Mutating an antibody Fv against a winged helix-turn-helix protein

The target, a winged helix-turn-helix domain-containing protein from Chloroflexota (possibly a single domain of it): MARKANKNELQRLDDAIGSQPGHKSGFWARRFGWSREKTNRHLTTLNDEGFLYFEDDRGGLHPFDPDE

The starting Fv: VH: QVQLQQSAAELARPGASVKMSCKASGYIFTKFYIHWIKQRPGQGLEWIGYIFAYLDKIEYNQKFRDKTTLTADKSSSTAYMQLSSLTSEDSAVYYCARPAQFYGVFLYWGQGTLVTVSA VL: QAVVTQESALTTSPGETVTLTCRSSTGAITEDQDANWVQEKPDHLFTGLIGGTDLRIPGVPARFSGSLIGDKAALTITGAQTEDEAIYFCALRIDSVRVFGGGTKLTVL

Predicted complex (target, then binder):
Amino acid sequence: MARKANKNELQRLDDAIGSQPGHKSGFWARRFGWSREKTNRHLTTLNDEGFLYFEDDRGGLHPFDPDE
Amino acid sequence: QVQLQQSAAELARPGASVKMSCKASGYIFTKFYIHWIKQRPGQGLEWIGYIFAYLDKIEYNQKFRDKTTLTADKSSSTAYMQLSSLTSEDSAVYYCARPAQFYGVFLYWGQGTLVTVSA
Amino acid sequence: QAVVTQESALTTSPGETVTLTCRSSTGAITEDQDANWVQEKPDHLFTGLIGGTDLRIPGVPARFSGSLIGDKAALTITGAQTEDEAIYFCALRIDSVRVFGGGTKLTVL
């Protein structure tokens, strides 16, 4: 398992969501060539590390700032 | 862990109003939508609407727009639903529900608030 | 208003594979309807199983899977167990409104 590559992939996902909010995780899975399961694991890891998102009523991902 | 604790059962007369609560714990309250669902005996589930406190966004099923008022108090992590102009058709169990972190809309449910409208 | 239709009741046996379906009066179900599956056990014990058509919510047993079959959404239980006896609701997003099906009572004998 490429654990260092996972950290790089996490940063790429966070950056992409921040610059293009409102896409479902399936869009990101296709964009990055990941399975839906891998993409969900990355989103969970990002959330656990304090990079937070909310889902709009269509399931699109947006950055979430709890201080706002 | 995630918990949605709903207020106690209500007994009300026709024409009155009731306001019930859904207190969230174990997560960041503003991060998630809170959905409200009605269940009448022998009938399925009806979606009432949601509130998303982060953006002060509220959506209603049109059927319930004139019946219900959704609010939230961020400081107490509590969502509220008020039912107005009660009739016997409003006798039901009412649930609040929170989505999963990703993809599930109705993962965690409160225990329900029974509303009984009787003359 | 849109109507979401489910089988009213299905019977299966332990170890069997059973598929529950969910149909929309508005047309074919696609990923845009964000099909969700919810389980109700006695006494009003609700929990989510599937969201986004086919994404199993963490903690849900692997025997539950979601899919699209033809124009319908489907919940498949591969190797049903006696504790799976419950009512199963699908919910669809149709024009910004969430619509529940009537629920399928699954009996496991």
């Amino acid at each position: 398992m490429a654990r260092k590559a996972n950290k790089n992939e996490l940063q790429r996902l966070d950056d992409a969501i921040g610059s293009q909010p409102g896409h479902k995780s399936g869009f990101w899975a296709r964009r990055f060539g990941w399975s839906r399961e891998k993409t969900n694991r990355h989103l969970t890891t990002l959330n656990d590390e304090g990079f937070l998102y909310f889902e709009d009523d269509r399931g699109g991902l947006h950055p979430f700032d709890p201080d706002e | 862990q995630v918990q949605l604790q709903q207020s106690a059962a209500e007994l009300a007369r026709p024409g009155a109003s009731v306001k019930m609560s859904c207190k969230a714990s174990g997560y960041i309250f503003t991060k998630f939508y809170i959905h409200w669902i009605k269940q009448r005996p022998g009938q399925g589930l009806e979606w009432i609407g949601y509130i998303f406190a982060y953006l002060d966004k509220i959506e209603y099923n049109q059927k319930f727009r004139d019946k219900t008022t959704l609010t939230a108090d961020k400081s107490s992590s509590t969502a509220y639903m008020q039912l107005s102009s009660l009739t016997s058709e409003d006798s039901a169990v009412y649930y609040c529900a929170r989505p999963a972190q990703f993809y599930g809309v109705f993962l965690y449910w409160g225990q329900g608030t029974l509303v009984t409208v009787s003359a | 208003q849109a109507v979401v239709t489910q089988e009213s009741a299905l019977t299966t046996s332990p170890g069997e594979t059973v598929t529950l379906t969910c149909r929309s009066s508005t047309g074919a179900i696609t990923e845009d309807q964000d099909a969700n599956w919810v389980q109700e056990k006695p006494d009003h014990l609700f929990t989510g199983l599937i969201g986004g058509t086919d994404l199993r919510i963490p903690g849900v047993p692997a025997r539950f899977s979601g899919s699209l079959i033809g124009d319908k959404a489907a919940l498949t239980i591969t190797g049903a167990q006696t504790e799976d006896e419950a009512i199963y609701f699908c919910a669809l997003r149709i024009d910004s409104v969430r619509v529940f099906g009537g629920g399928t009572k699954l009996t496991v004998l």

The site spans helix residues Arg36, Asn40, Leu43 and Asn47, strand residues including Phe54 and Leu61, and loop residues including Asp57 and Phe64. Antibody residues are marked HC (heavy chain) or LC (light chain) and numbered sequentially along each; unmarked residues are the target's. Every structure and outcome here is computed, not measured. Each round mutates the template, the best design so far.

1. HC Lys57→Val/Gly104→Arg: keep or toss? Result: keep; predicted binding improves, making this the template. In CDR-H2, HC Val57 gives up lysine's salt bridge to Asp57, whose backbone gains a hydrogen bond from LC Arg98. In CDR-H3, HC Arg104 replaces a non-contacting glycine and sits near the like-charged Lys24 and Arg36. These contacts do not readily explain the gain.

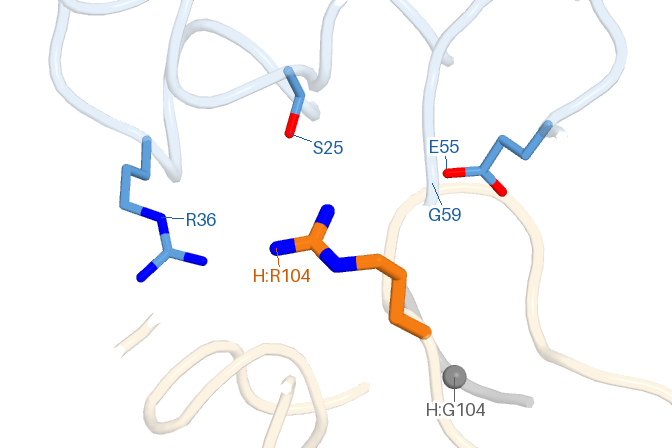
HC Gly104→Arg near Ser25, Arg36, Glu55 and Gly59, with the old side chain gray, the new one orange and target residues blue. Each close-up shows one of several predicted models, with close polar atoms joined by dashes; the text counts only contacts that most of the models share.

2. Does HC Lys31→Met/LC Gln33→His hold the target more firmly than the template does? Result: yes, more firmly in the model, so both mutations carry forward. HC Met31, in CDR-H1, trades a hydrogen bond to Asn47 for packing on Leu52 and still touches Phe64, plausibly suiting this hydrophobic patch. LC position 33 makes no lasting contact either way, but neighboring LC Asp32 gains a salt bridge to Lys24. Neither mutation can be credited alone.

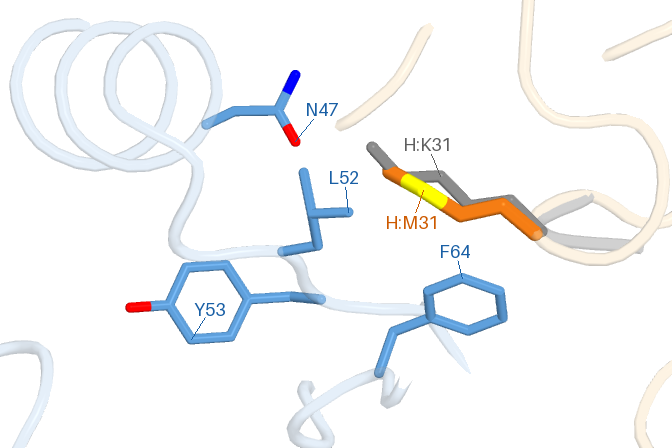
HC Lys31→Met with Asn47, Leu52, Tyr53 and Phe64.

3. Is binding lower or higher after LC Leu55→Phe/Arg93→Leu? Result: predicted to be much lower; the template stays. LC Phe55 rests against Arg36 as leucine did. In CDR-L3, LC Leu93 loses arginine's packing on Arg58, and LC Arg98 loses a salt bridge to Asp57. Weakened contact with this loop may outweigh removing a positive charge near Lys24, though the bulkier phenylalanine could also be responsible.

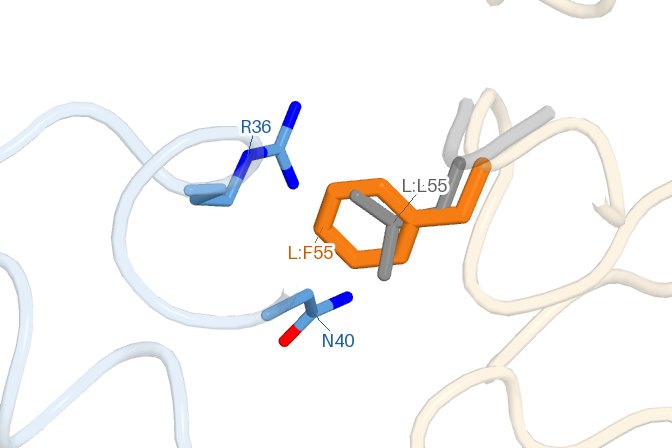
LC Leu55→Phe with Arg36 and Asn40.

4. Could HC Met31→Ile/Phe102→Tyr boost affinity? Result: no, predicted binding stays about level, and neither is kept. HC Ile31 remains on hydrophobic surface, exchanging Leu52 for Phe54 while retaining Phe64. HC Tyr102, in CDR-H3, preserves the packing on Leu43 and Leu61, gaining a hydrogen bond to Asn47 but losing a backbone one to Asn40. These look like even trades.

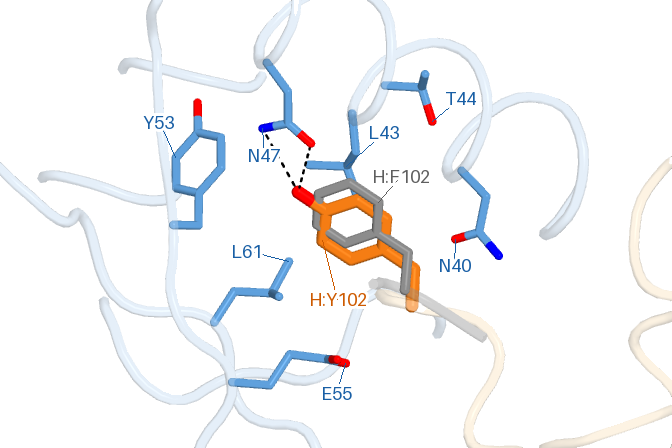
HC Phe102→Tyr with Asn40, Leu43, Asn47 and Leu61.

5. Does the HC Tyr54→His variant retain, exceed or fall short of the template's binding? Result: it roughly retains it in the prediction and is set aside. The smaller CDR-H2 ring still lies against Phe54 and Phe64 but drops the hydrogen bond to the Asp65 backbone. Ring packing seems to matter more than that bond.

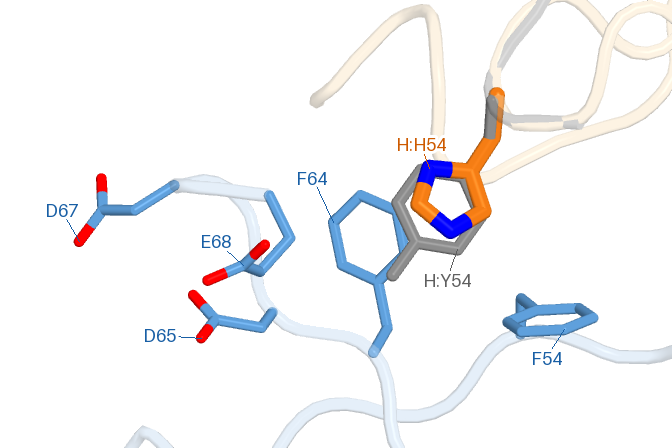
HC Tyr54→His with Phe54, Phe64 and Asp65.

6. LC Glu31→Asp: keep or toss? Result: either; modelled binding is essentially unaffected, so glutamate stays. The shorter CDR-L1 acid loses the salt bridge to Arg36 and only grazes Lys24. That bridge appears dispensable, perhaps because LC Asp54 also pairs with Arg36.

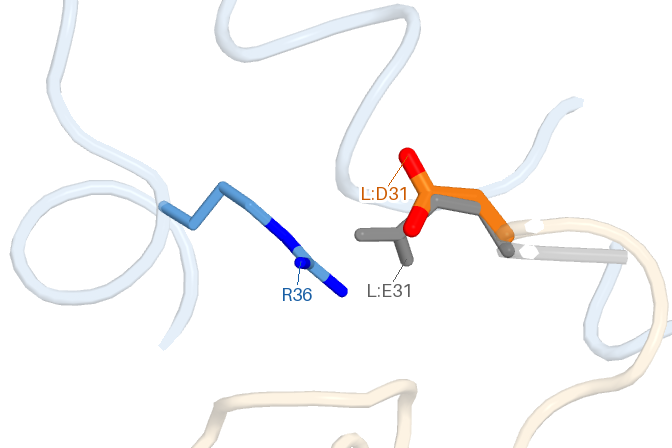
LC Glu31→Asp with Arg36.

7. Does HC Pro99→Leu leave the target more firmly bound? Result: yes, the prediction is firmer binding, and this becomes the template. Neither residue at this CDR-H3 position touches the target steadily, yet LC Arg93 gains packing and a salt bridge with Asp57. The effect is presumably indirect: replacing a rigid proline may let the loops settle differently.

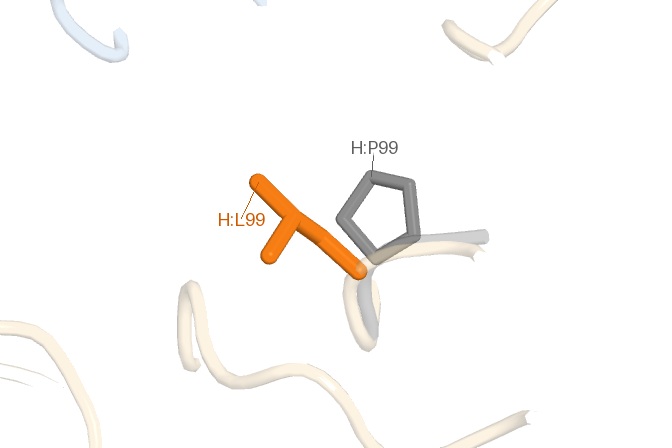
HC Pro99→Leu, with no target residue close enough to draw.

8. Is binding lower or higher after LC Arg98→Ser? Result: neither; computed binding is about the same, and arginine stays. Serine abandons this CDR-L3 salt bridge to Asp57, while LC Arg93 adds a hydrogen bond to the Asp57 backbone. One arginine may be covering for the other.

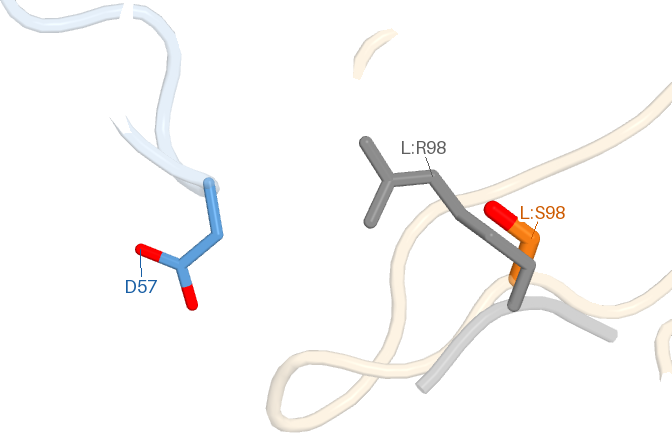
LC Arg98→Ser with Asp57.

9. Could HC Phe102→Tyr, alone this time, boost affinity? Result: no, it is expected to stay level, so phenylalanine remains. The ring still packs on Asn40, Leu43 and Leu61. Tyrosine gains a hydrogen bond to Asn47, but HC Gln101 loses its own, and the backbone bond to Asn40 goes too. Asn47 apparently just changes partners.

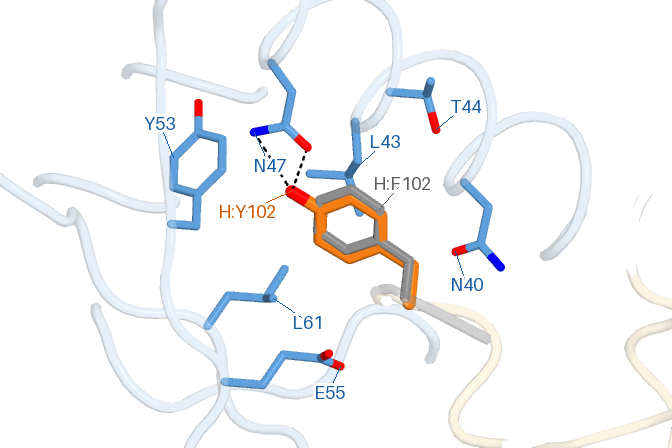
HC Phe102→Tyr with Asn40, Leu43, Asn47 and Leu61.

10. Does HC Ile28→Met retain, exceed or fall short of the template's binding? Result: it retains about the same predicted binding and is not adopted. This CDR-H1 side chain moves from Phe64 to Leu52, and one hydrophobic contact seems as useful as the other.

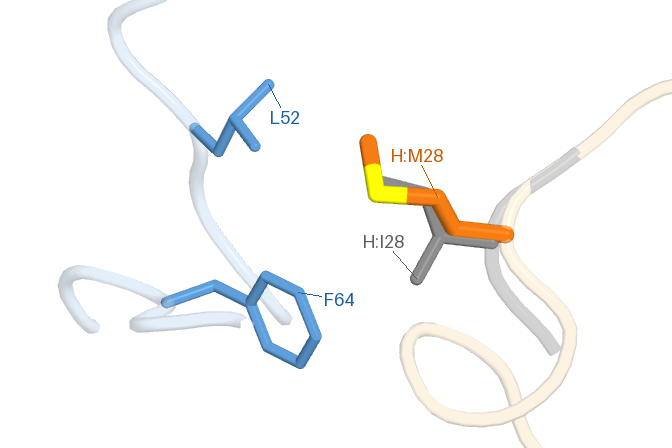
HC Ile28→Met with Leu52 and Phe64.

11. HC Tyr54→Val/Tyr103→Leu: keep or toss? Result: toss; predicted binding worsens sharply. HC Val54 loses the packing on Phe54 and Phe64, and HC Leu103 only brushes Asn40, where tyrosine packed. HC Leu55 also leaves Phe54, and HC Gln101 loses a hydrogen bond to the Tyr53 backbone. Since histidine is tolerated at HC 54, losing the ring there is a plausible cause, but HC 103 loses one too.

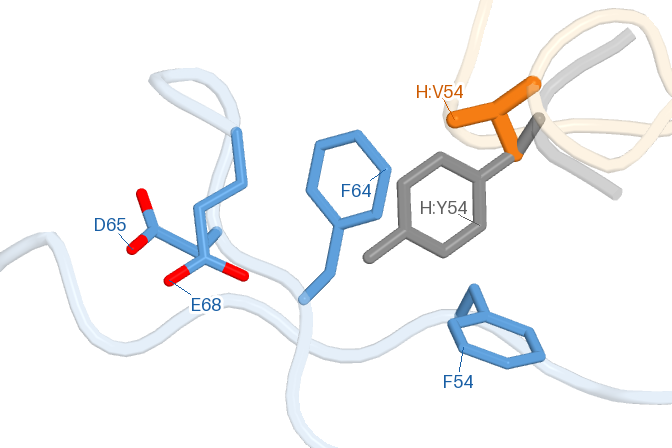
HC Tyr54→Val with Phe54 and Phe64.

12. Does LC Asp32→Asn hold the target more firmly? Result: no, about as firmly in the model; aspartate stays. The CDR-L1 salt bridge to Lys24 becomes a hydrogen bond, suggesting that a neutral polar partner suffices.

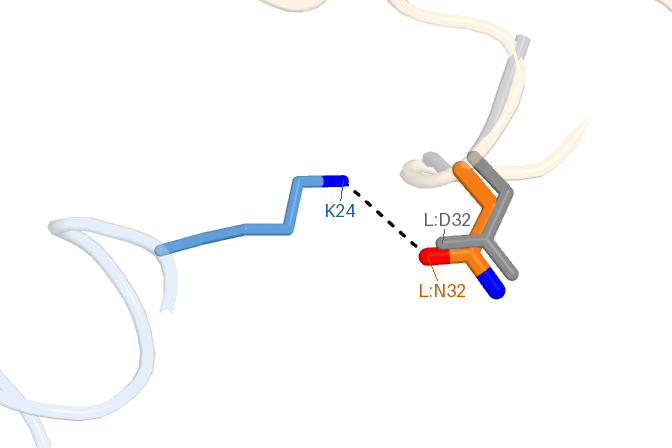
LC Asp32→Asn with Lys24.

13. Is binding lower or higher after LC Gly52→Tyr? Result: neither, by prediction, and the template stands. Glycine's backbone hydrogen bond to Arg36 disappears, as does the salt bridge from LC Asp54. The new CDR-L2 ring skims Lys24, Arg36, Gly59 and their neighbors, perhaps just offsetting those losses.

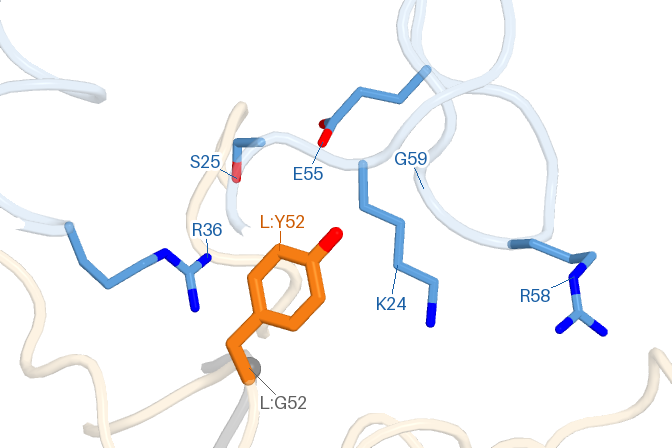
LC Gly52→Tyr with Lys24, Ser25, Arg36, Glu55, Arg58 and Gly59.

14. Could HC Met31→Gln/Arg104→Gln boost affinity? Result: no, computed binding stays about level, and neither carries forward. HC Gln31 keeps Phe64 but swaps packing on Leu52, Tyr53 and Phe54 for a hydrogen bond to the Tyr53 backbone. HC Gln104 bonds to Glu55 instead of resting on Gly59. Elsewhere, LC Ser96 bonds to Asp57 as LC Arg93 lets go, and LC Asp34 pairs with Lys24. New polar contacts seem to balance those lost.

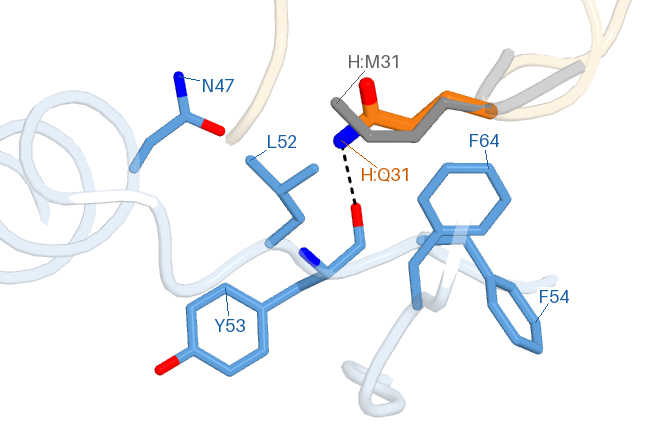
HC Met31→Gln with Leu52, Tyr53, Phe54 and Phe64.

15. Does LC Gly52→Trp/Leu55→Glu retain, exceed or fall short of the template's binding? Result: it roughly retains it in the model and is not adopted. LC Trp52 packs on Lys24, Arg36 and Gly59, while LC Glu55 lies against Arg36 and Glu37. The backbone bond and LC Asp54 salt bridge to Arg36 are lost, as is HC Gln101's bond to Tyr53. Added packing may compensate.

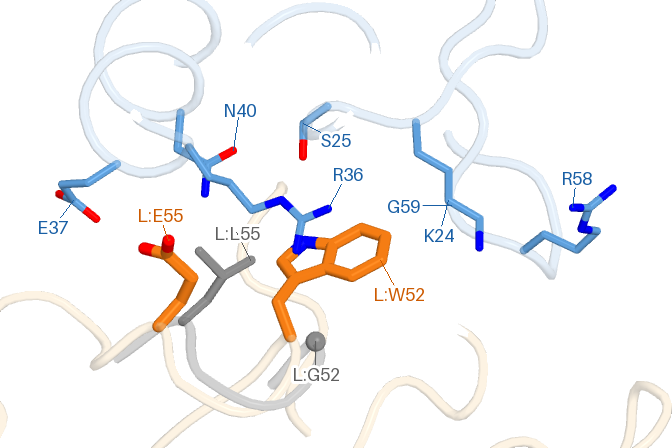
LC Gly52→Trp/Leu55→Glu with Lys24, Arg36, Glu37 and Gly59.

The best design comes from round 7 and carries HC Lys31→Met/Lys57→Val/Pro99→Leu/Gly104→Arg and LC Gln33→His. Its interface is modelled with confidence, and its predicted binding far exceeds the starting Fv's.

The final Fv: VH: QVQLQQSAAELARPGASVKMSCKASGYIFTMFYIHWIKQRPGQGLEWIGYIFAYLDVIEYNQKFRDKTTLTADKSSSTAYMQLSSLTSEDSAVYYCARLAQFYRVFLYWGQGTLVTVSA VL: QAVVTQESALTTSPGETVTLTCRSSTGAITEDHDANWVQEKPDHLFTGLIGGTDLRIPGVPARFSGSLIGDKAALTITGAQTEDEAIYFCALRIDSVRVFGGGTKLTVL

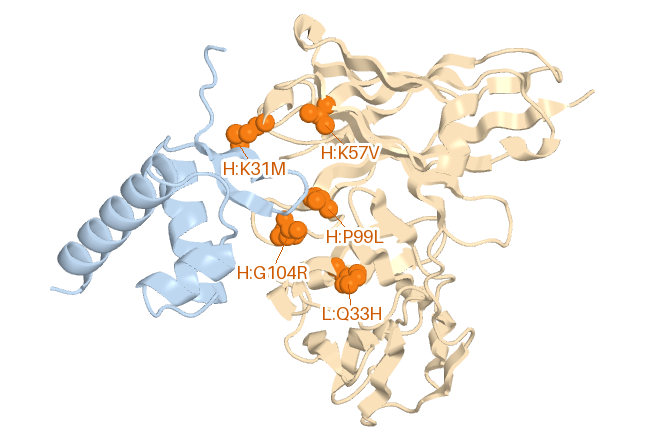
The final complex, with the target pale blue, the binder pale orange and side chains that differ from the start as orange spheres.

What does this target want from a binder? The predictions favor covering Leu52, Phe54 and Phe64 with a ring at HC 54 and hydrophobic neighbors at HC 28, 31, 52 and 55, although glutamine is tolerated at HC 31 in one pairing. They favor phenylalanine or tyrosine at HC 102 against Leu43 and Leu61, tyrosine at HC 103 against Asn40, and leucine over proline at HC 99.

Around Asp57 and Arg58, the favored design offers hydrogen bonds from HC Tyr33 and Tyr50, plus LC Arg93. Acidic or polar LC side chains at 31, 32 and 54 suit Lys24 and Arg36, though individual salt bridges appear replaceable, and extra bulk at LC 52 brings no predicted gain. The predictions warn most against two paired changes: replacing both rings at HC 54 and 103 with smaller aliphatic residues, and replacing LC Arg93 with leucine while putting phenylalanine at LC 55.